Edits to an antibody Fv against a ThiS family protein

The target was a ThiS family protein from unclassified Deltaproteobacteria: MAEVNIQGIFGNRFLREKFILNLKEGVSIKEVFSKIDSHLKIKFFKKNLKGLSGGIVILVNGQPVRSPSESDISIKDDDQISILRVIAGG

The starting Fv, numbered sequentially along each chain, was: VH: EVQLQQSGPELVKPGASVKMSCKASGYTFTDILIHWNKQSHGKSLEWIGYIYLGGGITGYNHKFKGKATLTVDKSSSTAYMDVRTLTSEDSAVYYCGRDDFFHFDYWGQGTTLTVSS VL: DVLMTQTPLSLPVSLGDQASISCRSSQTDDPFIEVATPEWYLQKPGQSPKLLIYKASDRFSGVPDRFSGSGSGTDFTLKISRVEAEDLGVYYCFQDRSGQGTFGGGTKLEIK

This is the structural model for those sequences.
Amino acid sequence: MAEVNIQGIFGNRFLREKFILNLKEGVSIKEVFSKIDSHLKIKFFKKNLKGLSGGIVILVNGQPVRSPSESDISIKDDDQISILRVIAGG
Amino acid sequence: EVQLQQSGPELVKPGASVKMSCKASGYTFTDILIHWNKQSHGKSLEWIGYIYLGGGITGYNHKFKGKATLTVDKSSSTAYMDVRTLTSEDSAVYYCGRDDFFHFDYWGQGTTLTVSS
Amino acid sequence: DVLMTQTPLSLPVSLGDQASISCRSSQTDDPFIEVATPEWYLQKPGQSPKLLIYKASDRFSGVPDRFSGSGSGTDFTLKISRVEAEDLGVYYCFQDRSGQGTFGGGTKLEIK
């Protein structure tokens, strides 16, 4: 099962969440963002697919995804997705 | 070093409101959260909510929404909690705590609130 | 709402004993399986709580290595390998899940 880790301030909420997606087949990162918004009952990740700003870093298996709206990455079972807002100069 | 200094004890009558403070001092980044927790005598801790010190974004335990209001004064690095419509069940020690987005690492000394007729 | 069930409520031990404290989070209804990453706190008499463990198993700075956290899913354990007199107090687990923080009911560690 794919693991999602989210940490930072996104829209009007502070998020520090870890949860599991049960993926039978690979899905797009856009679909993952839609599932995240649905799970958290927010309207943030799907809206911001085209342009990440404010220090948001997306990692898939530790590798950065610079342009998630233009990425053809397929998220598979056992993938690790991290969505982090970089806060301070560390 | 980081310190959280809370306002002094309060003795108030039922039906009143109280506003307590939590001042962060030392080298603190403006990008921290202040959490508030309640501990009634002899009972467990209850989480009330948080406020982002840098921008005023809040999150509340649904149990305390409408009962507690969190605000911030960025210029003084001070978080405030206003508790309204007080009853004897609001008598507790209230703690603030710092969260640097990684862990909840420092707590204030607590503010004792006594609601008594 | 997430519930955190902590057991036992009271744990009498002798100095040098191993102590084990359990914390169980309730299962959510949503289509995702949330992974609990609890924190553990010690509140000594007359003091505010202090962080021991975060992310289920990471020791906070200055916490002795006799404290360890473990577990996964909904079941988590704090262990003290050799209890010392300074370990007296009430232990709490805490979890923030979906923007709602929840403390366990506490476990009072007592020296016999």

All structures and binding outcomes described here were predicted by computation, and none was measured.

The first mutant had tyrosine in place of heavy Leu33 and asparagine in place of light Ile33. Its predicted affinity was lower than that of the starting Fv, which remained the parent sequence. Neither molecule could be placed on the target with confidence, so no contacts explained the difference.

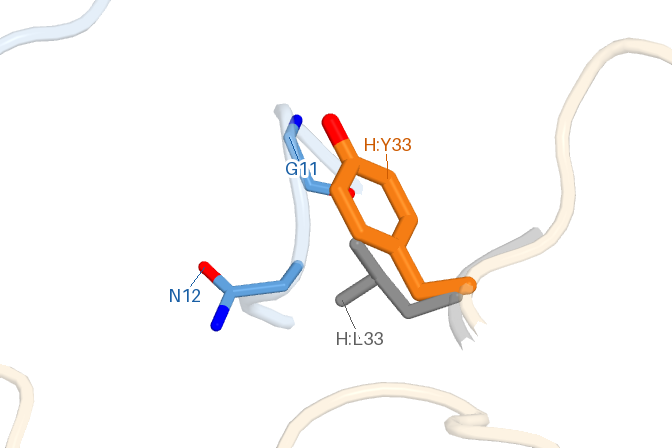
Tyrosine (orange) in place of heavy Leu33 (gray), superimposed near target Gly11 and Asn12 (blue). Each close-up shows one of several predicted models, with close polar atoms joined by dashes; some don't hold up in repeat predictions, and the text doesn't count them.

Phenylalanine in place of heavy Tyr50 was combined with asparagine in place of light Asp30 and isoleucine in place of light Gly99. These edits were predicted to weaken binding and were not kept. This mutant also lacked a reliable binding mode, leaving the cause unknown.

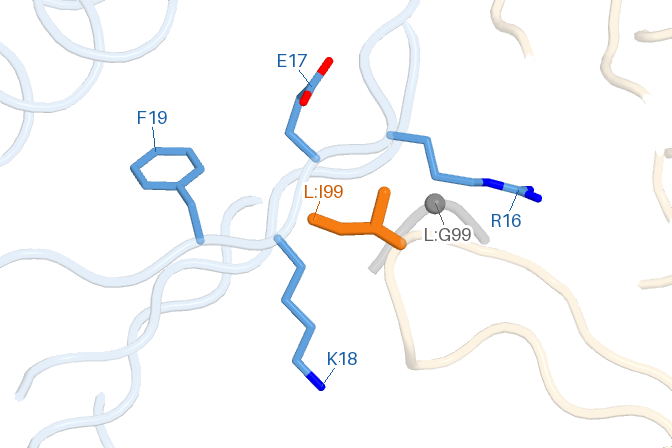
Isoleucine in place of light Gly99, superimposed near target Arg16, Glu17, Lys18 and Phe19.

Aspartate in place of light Phe32, in CDR-L1, was predicted to improve binding, and this mutant became the parent sequence. The Fv now adopted a well-defined position, in which light Asp32 formed a salt bridge with target Lys35 and a main-chain hydrogen bond with the backbone of target Asn22. A carboxylate can pair with lysine as a phenyl ring cannot, which may have helped settle the loop against the target.

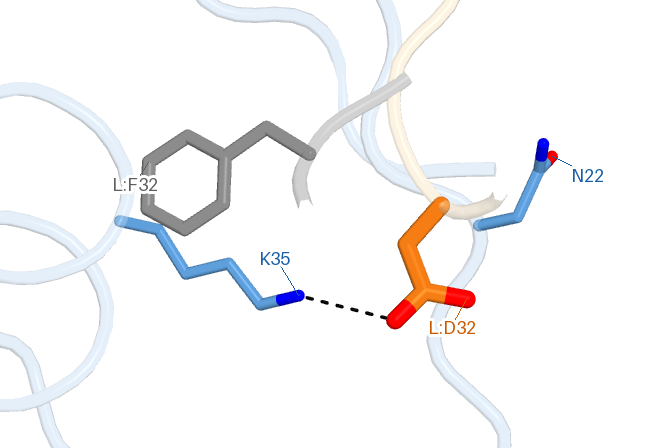
Aspartate in place of light Phe32, superimposed near target Asn22 and Lys35.

The next mutant carried glutamate in place of both heavy Tyr50 and heavy His103, and glutamine in place of light Gly99. It was expected to be a much weaker binder and was discarded. In the parent sequence, heavy Tyr50 lay against target Phe14 and hydrogen-bonded to its backbone, while heavy His103 and light Gly99 only grazed target Arg16 and Arg13, respectively. The mutant had no dependable placement. Exchanging an aromatic ring for a charge beside target Phe14 was a plausible cause, although the edits were not separated.

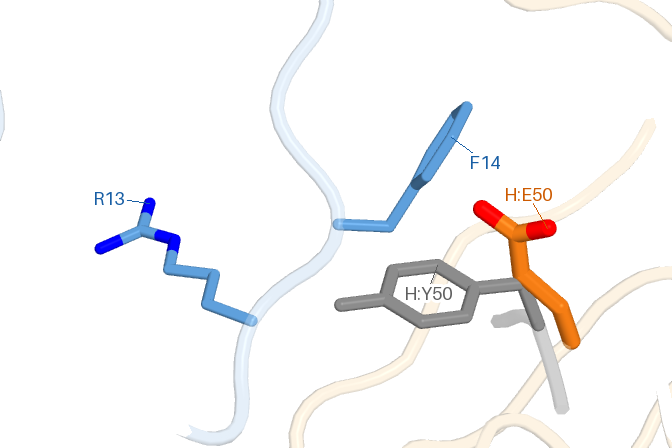
Glutamate in place of heavy Tyr50, with target Arg13 and Phe14.

With isoleucine in place of heavy Asp99, in CDR-H3, predicted affinity was far lower, and the aspartate was retained. It had formed a salt bridge with target Arg16, and without it the complex could not be modelled confidently. Isoleucine offers a guanidinium group neither charge nor hydrogen bonds, suggesting that this ion pair anchored the interface.

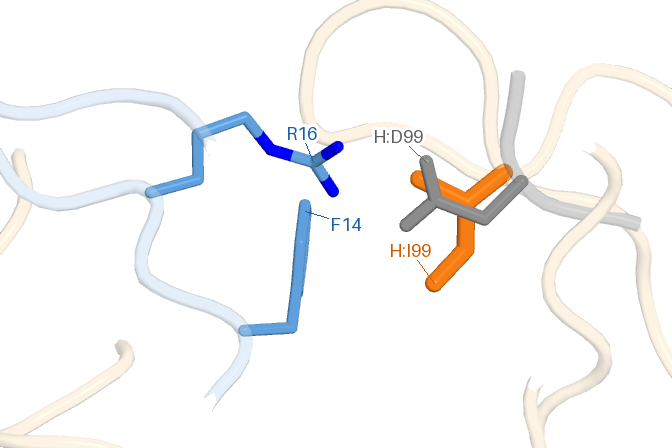
Isoleucine in place of heavy Asp99, superimposed near target Phe14 and Arg16.

Lysine in place of heavy Phe101, in the same loop, was predicted to impair binding severely and was rejected. The phenylalanine had nestled among target Ile9, Phe14 and Ile87, while its backbone hydrogen-bonded to target Gln7 and Arg16. No reliable binding mode survived the edit. A flexible, charged side chain probably suited this hydrophobic patch poorly, particularly with an arginine nearby.

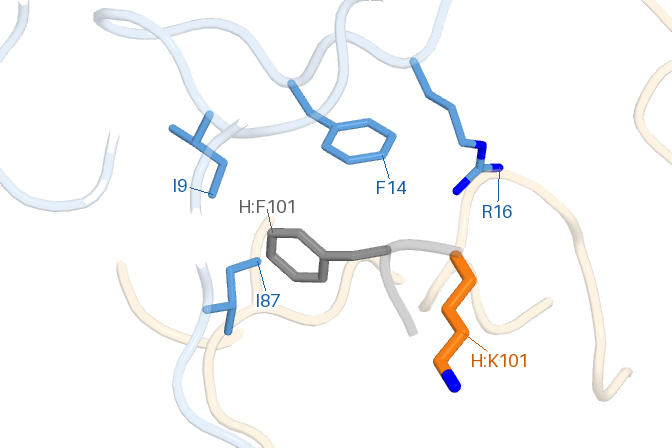
Lysine in place of heavy Phe101, superimposed near target Ile9, Phe14, Arg16 and Ile87.

Phenylalanine in place of light Asp96, in CDR-L3, was expected to enhance affinity and was carried forward. The aspartate had scarcely reached target Arg16 and Glu17, whereas the ring rested against target Phe14 and Arg16. Heavy Asp99, heavy Phe101 and light Thr28 gained packing with target Phe14, Gly8 and His39, respectively, although light Ser98 lost contacts with target His39 and Leu40. The ring probably filled space where the carboxylate had lacked a close partner.

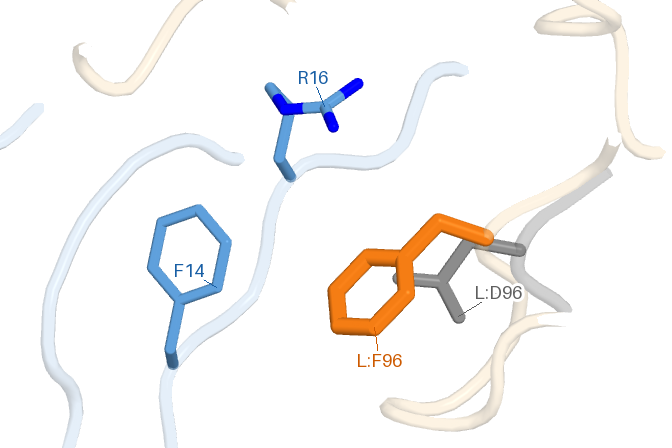
Phenylalanine in place of light Asp96, with target Phe14 and Arg16.

Serine in place of heavy Phe102, in CDR-H3, left predicted affinity about the same, and the parent sequence stood. Packing against target Gln7 gave way to a hydrogen bond with the same residue. Either the two interactions were of similar value or neither contributed much.

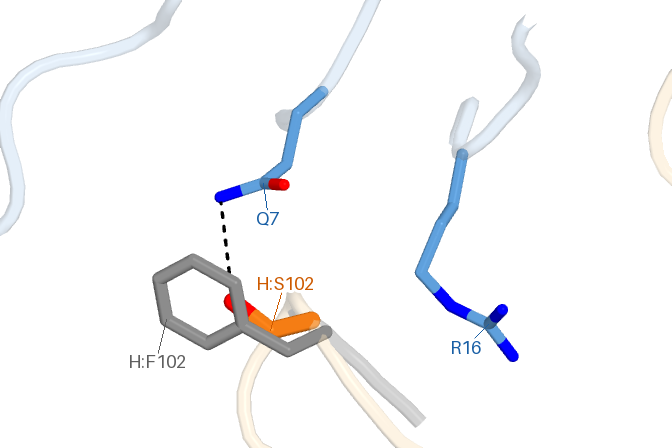
Serine in place of heavy Phe102, with target Gln7 and Arg16.

Serine in place of heavy Asp31, isoleucine in place of light Val35 and glutamate in place of light Arg97 were together expected to reduce affinity, and none was kept. Heavy Ser31 lacked the aspartate's salt bridge to target Arg85 and only brushed target Ile87. Light Val35 had packed against target Glu17, but isoleucine made just glancing contacts with target Lys18, Phe19 and His39. Light Glu97 hydrogen-bonded to target His39, yet brought a negative charge close to target Glu17, which the arginine had hardly touched. Repulsion and looser packing may both have contributed.

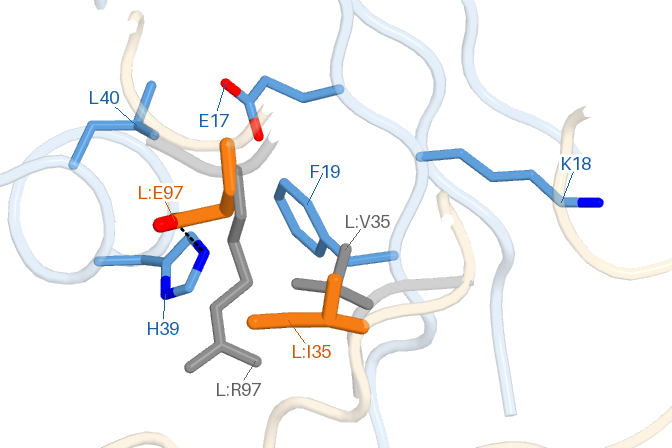
Isoleucine in place of light Val35 and glutamate in place of light Arg97, with target Glu17, Lys18, Phe19 and His39.

Another mutant had valine in place of heavy Leu33, tryptophan in place of heavy Tyr50 and asparagine in place of light Thr37. Its predicted affinity was higher, and it became the parent sequence. Heavy Val33 stayed against target Phe14. Heavy Trp50 gave up the tyrosine's hydrogen bond but covered target Arg13 as well as Phe14. Light Asn37 kept the contact with target Lys18, while light positions 35 and 37 ceased to pack against target Glu17. Heavy Ile57, heavy Asp99 and light Ala36 gained packing with target Ile9, Arg16 and Lys18, respectively. A larger ring and a smaller aliphatic residue may have fitted together better around target Phe14, but no edit was tested alone.

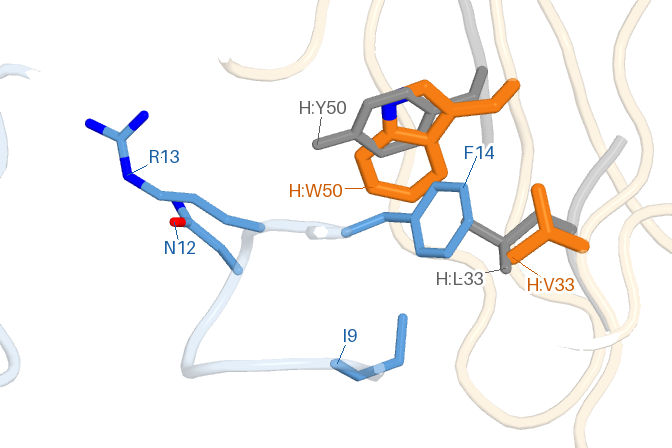
Tryptophan in place of heavy Tyr50 and valine in place of heavy Leu33, with target Ile9, Asn12, Arg13 and Phe14.

Leucine in place of heavy Val33, paired with threonine in place of light Ile33, was predicted to weaken binding greatly, and both edits were dropped. Light Ile33 had sat against target Phe19, Leu21 and His39; the threonine instead made a backbone-to-backbone hydrogen bond with target Ile20. Heavy Leu33 still met target Phe14, but heavy Trp50 and Asp99 lost packing with target Arg13 and Arg16, and heavy Phe101 lost its hydrogen bond to target Gln7. The cause could have been lost hydrophobic contact in the light chain, crowding in the heavy chain, or both.

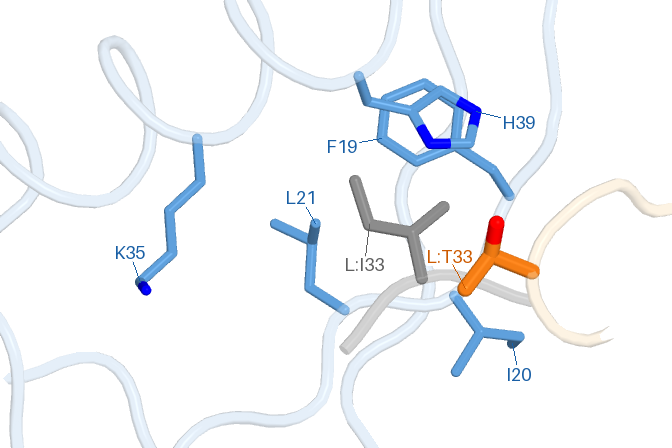
Threonine in place of light Ile33, with target Phe19, Ile20, Leu21 and His39.

A mutant with leucine in place of heavy Phe102 and phenylalanine in place of light Glu34 was expected to be a stronger binder and became the parent sequence. Heavy Leu102 only skimmed target Gln7 and Arg16. Light Phe34 preserved the main-chain hydrogen bond with target Ile20 and traded the glutamate's hydrogen bond to target Asn22 for packing against target Met1. Light Asp32 lost its salt bridge to target Lys35 but settled against target Asn22, heavy Tyr52 hydrogen-bonded to target Arg85, and light Ser98 regained contact with target Leu40. Added nonpolar contact may have helped, though the gain belonged to the pair of edits.

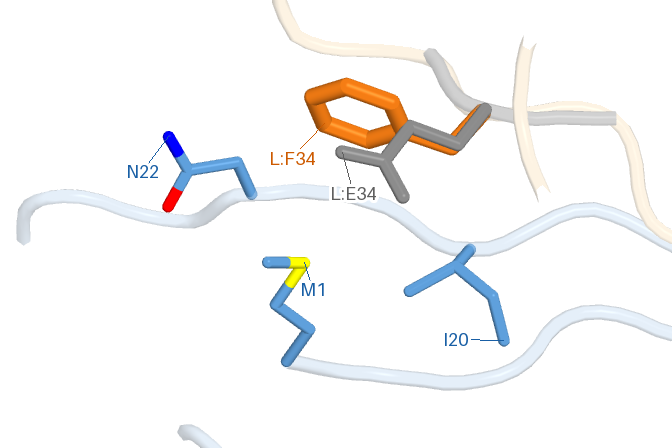
Phenylalanine in place of light Glu34, with target Met1, Ile20 and Asn22.

Serine in place of heavy Leu102 made no appreciable difference to predicted binding, so leucine stayed. A hydrogen bond to target Gln7 replaced the leucine's marginal contacts, and the bond between heavy Tyr52 and target Arg85 disappeared. This position appeared to tolerate aromatic, aliphatic and small polar side chains.

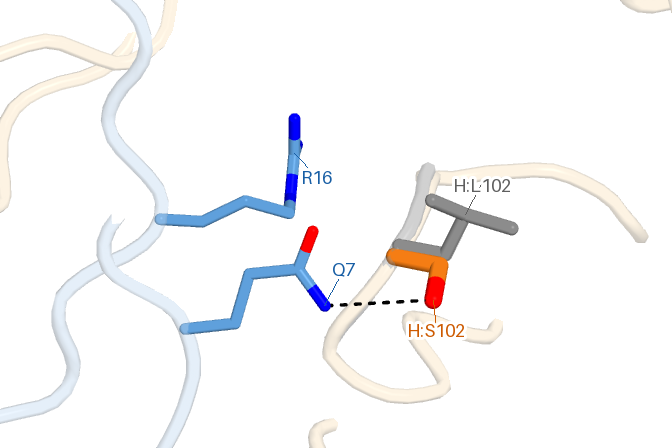
Serine in place of heavy Leu102, with target Gln7 and Arg16.

Leucine in place of both heavy Val33 and heavy Phe104 was combined with tyrosine in place of light Asn37. Predicted affinity was much lower, and the parent sequence was kept. The direct contacts offered little explanation: heavy Leu33 still lay against target Phe14, heavy Leu104 grazed target Arg16 as before, and light Tyr37 remained on target Lys18. Elsewhere, light Ala36 lost packing with target Lys18, light Lys55 lost a hydrogen bond to target Asn5, and light Asp32 exchanged packing against target Asn22 for a salt bridge with target Lys35. Both mutants that restored heavy Leu33 alongside Trp50 fared badly, which was suggestive, but each carried other edits.

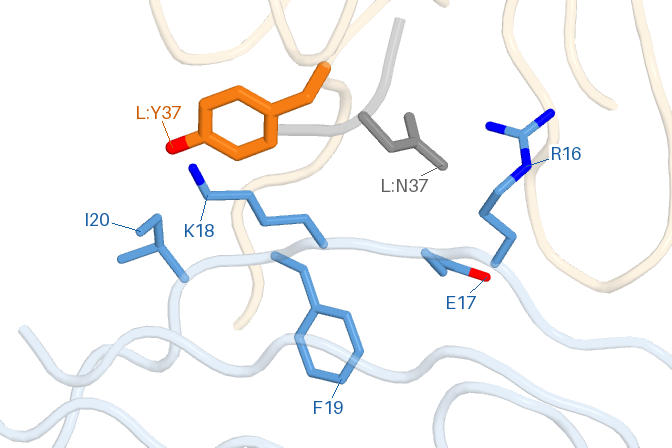
Tyrosine in place of light Asn37, with target Arg16 through Ile20.

With glutamate in place of heavy Asp31, in CDR-H1, predicted affinity was essentially unchanged, and the edit was not adopted. The longer side chain still touched target Ile87 but formed no salt bridge with target Arg85. Heavy Tyr52 also lost its hydrogen bond to that arginine, and light Ser98 its packing with target Leu40. These interactions therefore seemed to contribute little.

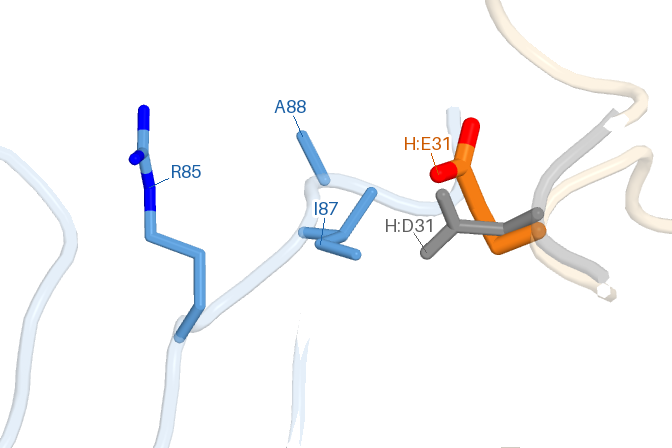
Glutamate in place of heavy Asp31, with target Arg85, Ile87 and Ala88.

Leucine in place of heavy Phe29, also in CDR-H1, was predicted to leave binding much as it was and was not carried forward. The ring had rested on target Gly90, whereas leucine made no persistent contact. That glycine ends the target chain and has no side chain, so it probably offered little to hold.

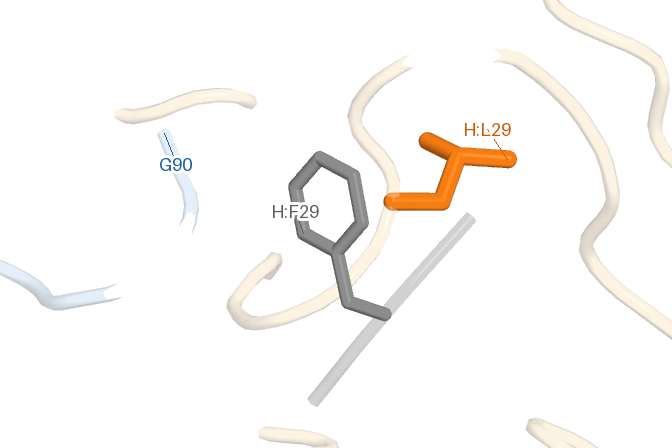
Leucine in place of heavy Phe29, with target Gly90.

The best design overall carried heavy Val33, Trp50 and Leu102 with light Asp32, Phe34, Asn37 and Phe96. It had a confidently modelled interface and was expected to be a far stronger binder than the starting Fv. Its sequence was: VH: EVQLQQSGPELVKPGASVKMSCKASGYTFTDIVIHWNKQSHGKSLEWIGWIYLGGGITGYNHKFKGKATLTVDKSSSTAYMDVRTLTSEDSAVYYCGRDDFLHFDYWGQGTTLTVSS VL: DVLMTQTPLSLPVSLGDQASISCRSSQTDDPDIFVANPEWYLQKPGQSPKLLIYKASDRFSGVPDRFSGSGSGTDFTLKISRVEAEDLGVYYCFQFRSGQGTFGGGTKLEIK

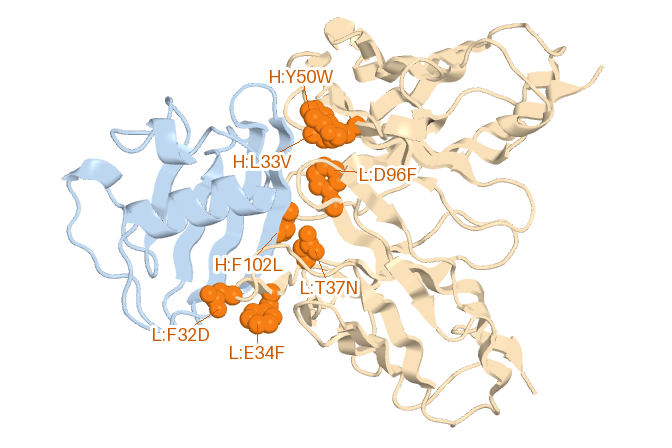
The final complex, with the target pale blue, the Fv pale orange and side chains that differ from the start as orange spheres.

The predictions favored a binder that enclosed target Phe14 in nonpolar side chains and paired target Arg16 with a carboxylate. Single edits gave the clearest support to aspartate at heavy 99 and phenylalanine at heavy 101 and light 96, while heavy Val33 and Trp50 were favored as part of a combination. CDR-L1 supplied a second contact surface, pairing its backbone with target Lys18, Ile20 and Asn22. There, aspartate was preferred to phenylalanine at light 32, and in the final model light Asp29, Asp30 and Asp32 met target Lys41, Lys35 and Lys24, respectively. Hydrophobic residues at light 33 and 34 covered target Phe19, Leu21 and Met1, although their support came only from combined edits.

Heavy positions 29, 31 and 102 tolerated the single edits tried. The predictions argued most directly against removing the charge at heavy 99 or introducing lysine at heavy 101. Less certainly, they disfavored glutamate at heavy 50, leucine at heavy 33 alongside the tryptophan, a polar residue at light 33, and an acidic side chain facing target Glu17.